# Designing a nanobody against serine acetyltransferase

The target is serine acetyltransferase from Paraburkholderia, an enzyme of cysteine biosynthesis. The site consists almost entirely of loops, mixing charged and hydrophobic side chains with several glycines and prolines. Every structure and binding effect here is inferred by computation, not observed in an experiment.

Target sequence: MSLWTRAKLCLIDNPRGSMMVGLYRLAHQASVKKRGLSGFNLIWAVPVLLGYKYLTELVLGYEIPAATKIGQGFRIHHGYGIVINKHAIFGKNVDIRHGVTVGCKMLTDGTQGPSPVIEDDVELGANSVIIGGITIGQGAKIGAAAVVTRDVPPRAVMIGNPARQIR

Starting nanobody, numbered sequentially along the chain: QVQLVESGGGLVQAGGSLRLSCAASGSTSSIHTMGWYRQAPGKQRDFLAVIVSSGRTAYADSVKGRFTISRDNAKNTAYLQMNSLKVEDTAVYYCAAKRAYTGGEYYWGQGTQVTVSS

Structure prediction before any mutation:
């Protein structure tokens, strides 16, 4: 399936998710410009980032930080209740459903540890929880409500709390 | 077992640059994730940067644009190029690494001191 055909199908079949991704892409651009910018660009980038944060978190009910690195082809389904740590890394063509948490884990000394790495083509089921400096391998499928605290091999299917590989 | 050795720390004037290295040894096959953290006295350990084997990177806001993480997969070595250093960057810098698909265990180095003088 071509990139253009996939983009069209996303817009037609998933307008809310496409809007959420679009908002993220615009805010991400402002986030990049803020980092490397003179004071002039801060005049417009800061209001954009504040508006994005207010709109997404307070009005639309999700947290996908503008600074998070998310590869092309990201798809959001329903989308409310998503909470992503800004230091997480997402590959290409990741699908994510509502209520998903992608977060870091506290280290034994009480400090914040590394964040998850989500490889290409991963599917994150509704209300699943991905916690810690773990890697979710390419093409893995995380079942609804699964709680994943350990690495997941490529193409594995995970369910349950704690998550177990079933395929 | 993976052992990490940081090097390249030291004393540098504000505005200067420093390059840290983290060499991994031991059972280093399939090291997937390498990263840098720092801890100033009396403060929590802060995330700085991470690089995965594919080359994708992420940075903390406090160091974006000033620090660059890179890696040499053949040498199992990660680097942190630190430019435009500030007194606030004074800390012990730690390297961390994780193998792919081994339960999420991270290995930590002993740390290297970076001191930025005004």
């Amino acid at each position: 399936m071509s990139l253009w055909t996939r983009a069209k199908l996303c817009l037609i079949d998933n307008p809310r998710g496409s809007m959420m991704v679009g908002l993220y892409r615009l805010a991400h651009q402002a986030s990049v410009k803020k980092r490397g910018l003179s004071g002039f660009n801060l005049i417009w980038a800061v209001p954009v980032l504040l508006g994005y944060k207010y709109l997404t978190e307070l009005v639309l009910g999700y947290e996908i930080p503008a600074a998070t690195k998310i590869g092309q082809g990201f798809r959001i389904h329903h989308g409310y209740g998503i909470v992503i740590n800004k230091h997480a890394i997402f590959g290409k063509n990741v699908d994510i459903r509502h209520g998903v948490t992608v977060g870091c884990k506290m280290l034994t000394d009480g400090t914040q540890g590394p964040s998850p790495v989500i490889e290409d083509d991963v599917e994150l089921g509704a209300n699943s929880v991905i916690i810690g400096g773990i890697t979710i391998g390419q093409g893995a499928k995380i079942g609804a409500a699964a709680v994943v605290t350990r690495d997941v091999p490529p193409r594995a299917v995970m369910i349950g709390n704690p998550a177990r590989q079933i395929r | 077992q993976v052992q990490l050795v940081e090097s390249g720390g030291g004393l540098v004037q504000a505005g200067g640059s420093l390059r840290l290295s983290c060499a991994a040894s031991g059972s280093t096959s399939s090291i997937h994730t390498m990263g840098w953290y720092r801890q100033a006295p009396g403060k929590q350990r802060d995330f700085l940067a991470v690089i995965v084997s594919s080359g994708r990177t992420a940075y903390a806001d406090s160091v974006k644009g000033r620090f660059t993480i890179s890696r040499d997969n053949a040498k199992n070595t990660a680097y942190l190029q630190m430019n435009s250093l500030k007194v606030e960057d004074t800390a012990v810098y730690y390297c961390a690494a994780k193998r792919a698909y081994t339960g999420g265990e991270y290995y930590w180095g002993q740390g290297t001191q970076v001191t930025v003088s005004s």

Trial 1. The nanobody gets asparagine in place of His32 and phenylalanine in place of Tyr101. Computed binding goes down sharply, and no reliable pose emerges. Before, His32 in CDR1 hydrogen-bonds to the target's Glu119, while Tyr101 in CDR3 rests against its Thr135, Gly137 and Val152 to Pro154. Losing either the imidazole or the hydroxyl could be responsible.

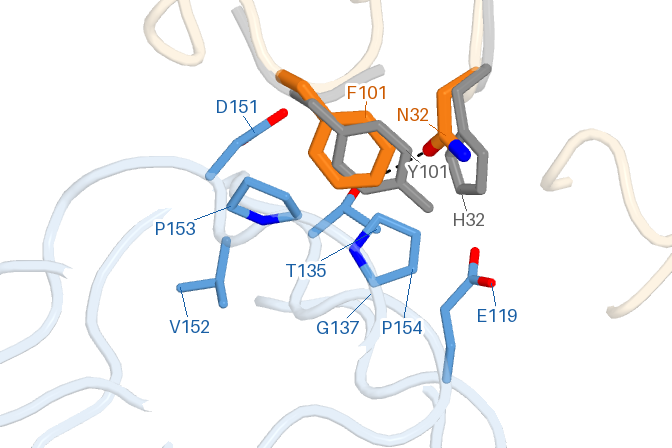
Asparagine for His32 and phenylalanine for Tyr101 near the target's Glu119, Thr135 and Pro153, with old side chains gray, new ones orange and target residues blue. In every panel, a dashed line is a polar contact in that particular model; the text goes by what most predictions agree on, which may be fewer bonds.

Trial 2. With serine in place of Ala58 and tryptophan in place of Tyr106, computed binding goes up, and both mutations carry forward. Ser58 in CDR2 keeps alanine's contact with the target's Ile89 and adds a hydrogen bond to the His87 backbone. Trp106 in CDR3 covers the target's Pro114 and Gly133, as tyrosine does, and also bonds to the Gly133 backbone. Exposed loop backbone offers polar partners that either could exploit.

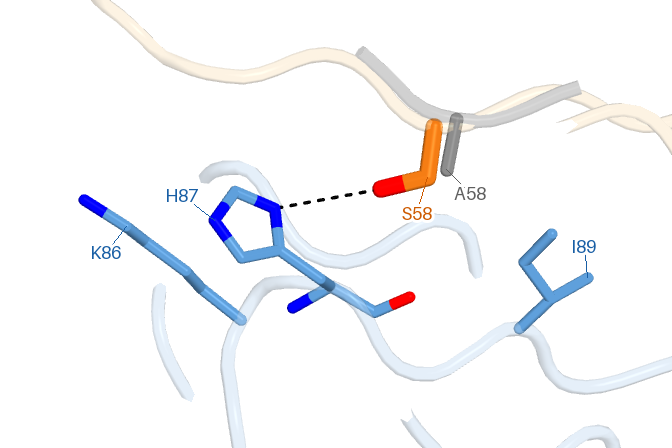
Serine for Ala58 beside the target's Lys86, His87 and Ile89.

Trial 3. Aspartate in place of Thr28 in CDR1 sends computed binding up, giving a new best design so far. Neither residue touches the target consistently, and the nanobody's Tyr101 actually loses contact with the target's Val152. The contacts don't explain this gain.

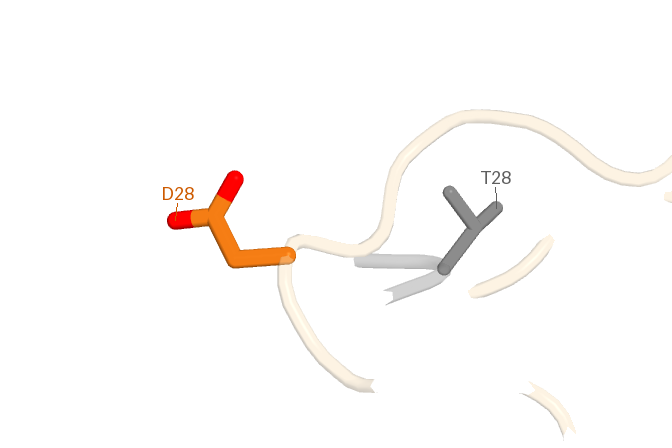
Aspartate for Thr28, with the old binder laid onto the new pose and no target residue close enough to draw.

Trial 4. Next come valine in place of Thr57 and glutamate in place of Gly103. Computed binding goes down, so both are dropped. Glu103 forms a salt bridge with the target's Arg150, but position 57 loses its backbone hydrogen bond to the target's Lys69. That loss, or reduced CDR3 flexibility without glycine, may outweigh the new charge pair.

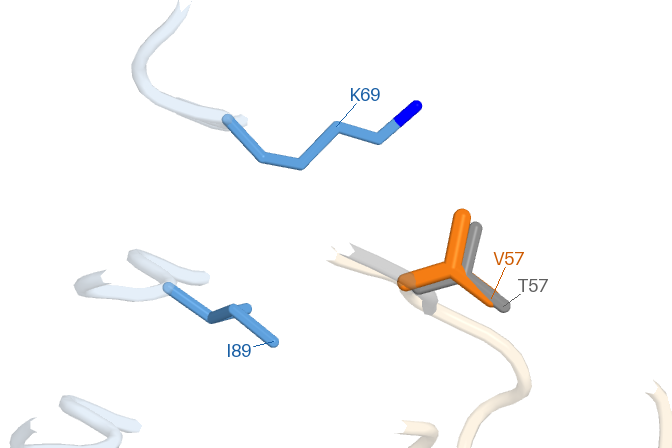
Valine for Thr57 near the target's Lys69 and Ile89.

Trial 5. Glutamate in place of Arg99 leaves computed binding about level, and arginine stays. Both CDR3 side chains only graze the target's Asp151, probably why reversing the charge matters so little. A new backbone hydrogen bond from the nanobody's Gly103 to Asp151 brings no evident benefit.

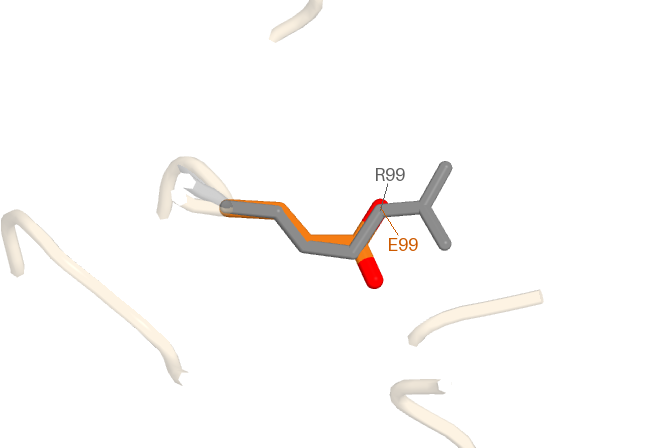
Glutamate for Arg99, with no target residue close enough to draw.

Trial 6. Alanine in place of Ser58 accompanies glutamate in place of Arg99. Computed binding holds steady, and neither is kept. Alanine sits against the target's Ile89 just as serine does, and Glu99 remains peripheral. Serine's hydroxyl seems dispensable, which suggests that Trp106 supplies more of the gain in trial 2.

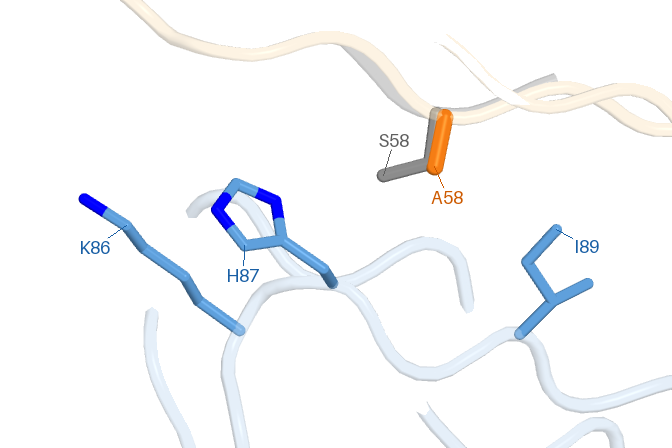
Alanine for Ser58 next to the target's Lys86, His87 and Ile89.

Trial 7. Threonine in place of Val50, with alanine in place of Ser58, makes little difference to computed binding. The similarly shaped valine and threonine both just brush the target's Ile89, while Ala58 lies against Ile89 and His87. The best design so far stands.

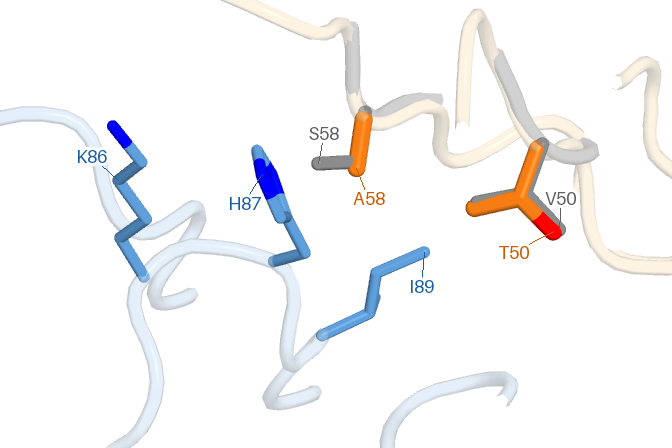
Threonine for Val50 and alanine for Ser58, with the target's Lys86, His87 and Ile89.

Trial 8. With glutamate in place of Lys98, computed binding goes down steeply and the pose becomes uncertain. This CDR3 lysine lies along the target's Gly133 and Ile134, hydrogen-bonds to Thr135 and forms a salt bridge with Asp151. Glutamate is shorter and would bring like charges together, a likely reason for the fall. The mutation is discarded.

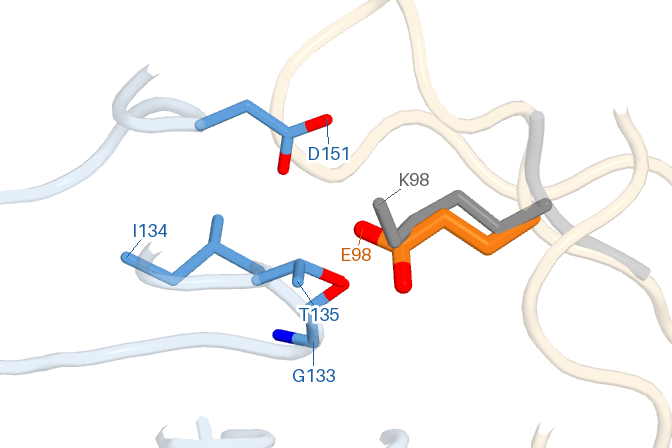
Glutamate for Lys98, laid onto the earlier design's pose, with the target's Gly133, Ile134, Thr135 and Asp151.

Trial 9. The mutations are isoleucine in place of Arg56 and serine in place of Tyr101. Computed binding goes far down, leaving no dependable pose, and neither survives. Arg56 in CDR2 had stretched over the target's Ile89 and Gly91. Tyr101 had covered its Thr135, Gly137, Pro153 and Pro154 and hydrogen-bonded to Glu119. Both replacements are shorter, so either may leave a gap.

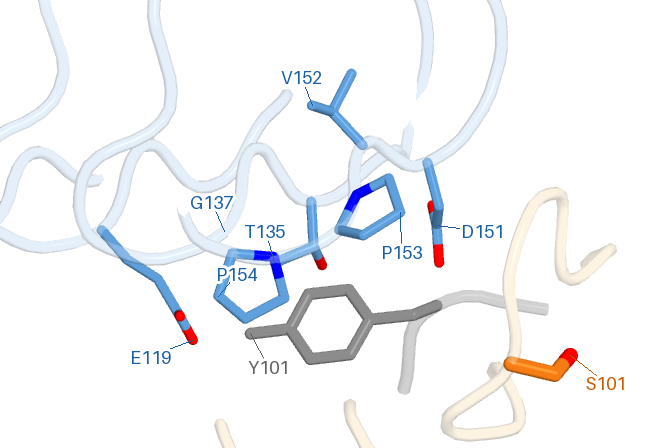
Serine for Tyr101 among the target's Glu119, Thr135, Gly137, Pro153 and Pro154.

Trial 10. This design has valine in place of Thr33, aspartate in place of Tyr59 and lysine in place of Ala100. Computed binding goes up, and all three join the best design so far. Positions 33 and 100 stay marginal to the interface. Where Tyr59 skims the target's His87, Asp59 makes a salt bridge with its Arg35, and the nanobody's like-charged Lys64 stops pressing on that arginine. Better charge pairing is a plausible explanation, though no mutation is tested alone.

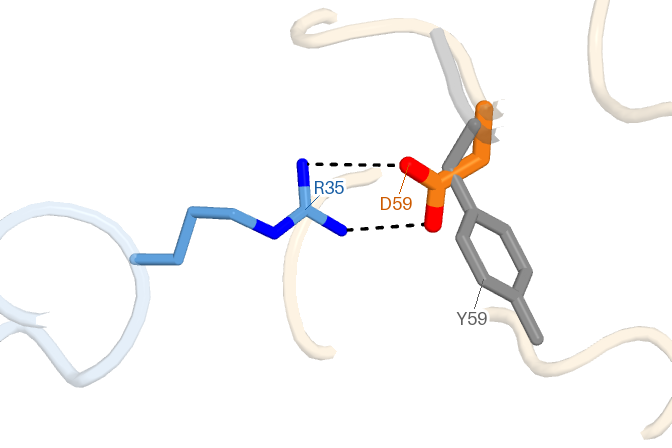
Aspartate for Tyr59 beside the target's Arg35.

Trial 11. Valine in place of His32, leucine in place of Ser58 and aspartate in place of Tyr101 take computed binding down heavily. No convincing pose remains, and the set is rejected. The changes remove His32's means of bonding to the target's Glu119 and Thr135, add bulk beside its His87, and swap a proline-facing ring for an acid near its Glu119 and Asp151. Any of these could hurt.

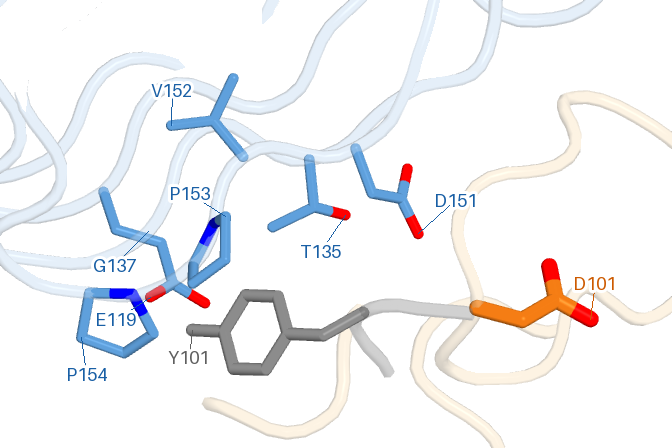
Aspartate for Tyr101 near the target's Glu119, Asp151, Pro153 and Pro154.

Trial 12. Computed binding goes down with histidine in place of Arg56 and alanine in place of Ser58, so the pair is set aside. His56 still touches the target's Ile89 but loses arginine's contact with Gly91 and salt bridge with Asp120. Ala58 gives up a hydrogen bond to the target's His87, yet is tolerated earlier, making the loss of arginine's reach and charge the likelier cause.

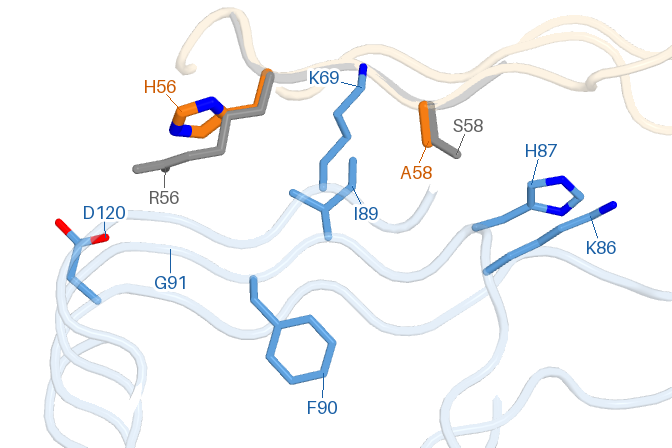
Histidine for Arg56 and alanine for Ser58, with the target's His87, Ile89, Gly91 and Asp120.

Trial 13. The nanobody takes phenylalanine in place of His32 and tyrosine in place of both Arg99 and Lys100. Computed binding goes down a long way, and none is retained. Phe32 meets the target's Glu119 and Thr135 but cannot make histidine's hydrogen bonds, which may leave those polar groups unsatisfied. The tyrosines scarcely reach the target's Asp151, and the nanobody's Tyr101 loses contact with the target's Pro153.

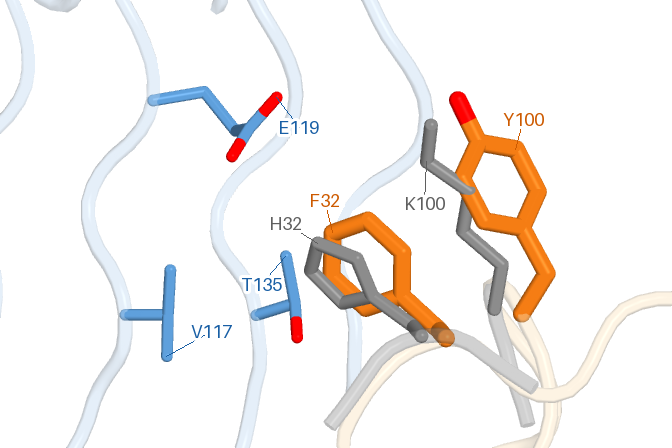
Phenylalanine for His32 and tyrosine for Lys100, with the target's Val117, Glu119 and Thr135.

Trial 14. Valine in place of Ser58, isoleucine in place of Asp59 and leucine in place of Gly104 push computed binding far down. The salt bridge to the target's Arg35 disappears and the nanobody's Lys64 returns beside it. Positions 58 and 104 lose hydrogen bonds to the target's His87 and Asp151 respectively. Leu104 finds the target's Ile134 and Thr149, but Lys98 loses its hold on Ile134 and Thr135. Hydrophobic contact apparently fails to compensate, and all three are dropped.

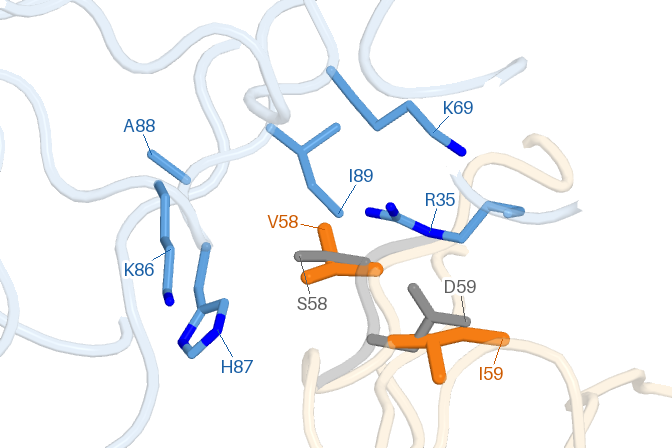
Valine for Ser58 and isoleucine for Asp59 near the target's Arg35, His87 and Ile89.

Trial 15. Proline in place of Gly104 brings computed binding down, and glycine stays. The nanobody's positions 102 and 104 both lose backbone hydrogen bonds to the target's Asp151, and Lys98 again parts from the target's Ile134 and Thr135. Since Lys98 suffers similarly in the leucine variant, this stretch of CDR3 probably depends on glycine's small size or flexibility.

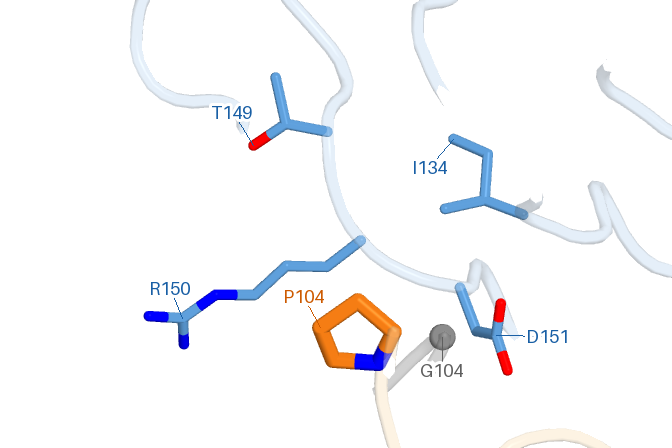
Proline for Gly104 near the target's Ile134, Thr149, Arg150 and Asp151.

The overall best design comes from trial 10 and carries Asp28, Val33, Ser58, Asp59, Lys100 and Trp106. Its computed binding is far above the start's, and its interface is predicted with confidence.

Final sequence: QVQLVESGGGLVQAGGSLRLSCAASGSDSSIHVMGWYRQAPGKQRDFLAVIVSSGRTSDADSVKGRFTISRDNAKNTAYLQMNSLKVEDTAVYYCAAKRKYTGGEWYWGQGTQVTVSS

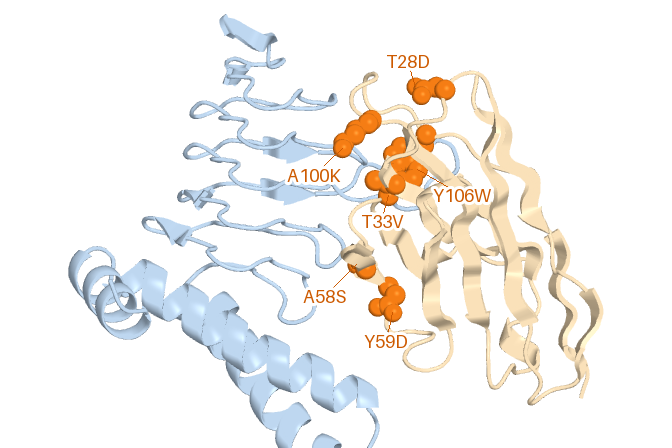
The final complex, with the target pale blue, the nanobody pale orange and side chains that differ from the start as orange spheres.

So what does this target want? The predictions favor matched charges: nanobody Lys98 for the target's Asp151, Arg56 for its Asp120, and Asp59 for its Arg35. They favor Trp106 over the target's Pro114 and Gly133, a small residue at 58, and Gly104 in a loop whose backbone bonds to Asp151. His32, facing the target's Glu119, and Tyr101, against its prolines, look worth keeping, though neither is mutated alone. Framework contacts, including Phe47 on the target's His87 and Asp61 with its Lys86, complete the modelled interface but go untested.

The predictions argue against an acid at 98, a shorter side chain at 56, anything bulkier than glycine at 104, and trading hydrogen bonds or salt bridges for hydrophobic bulk.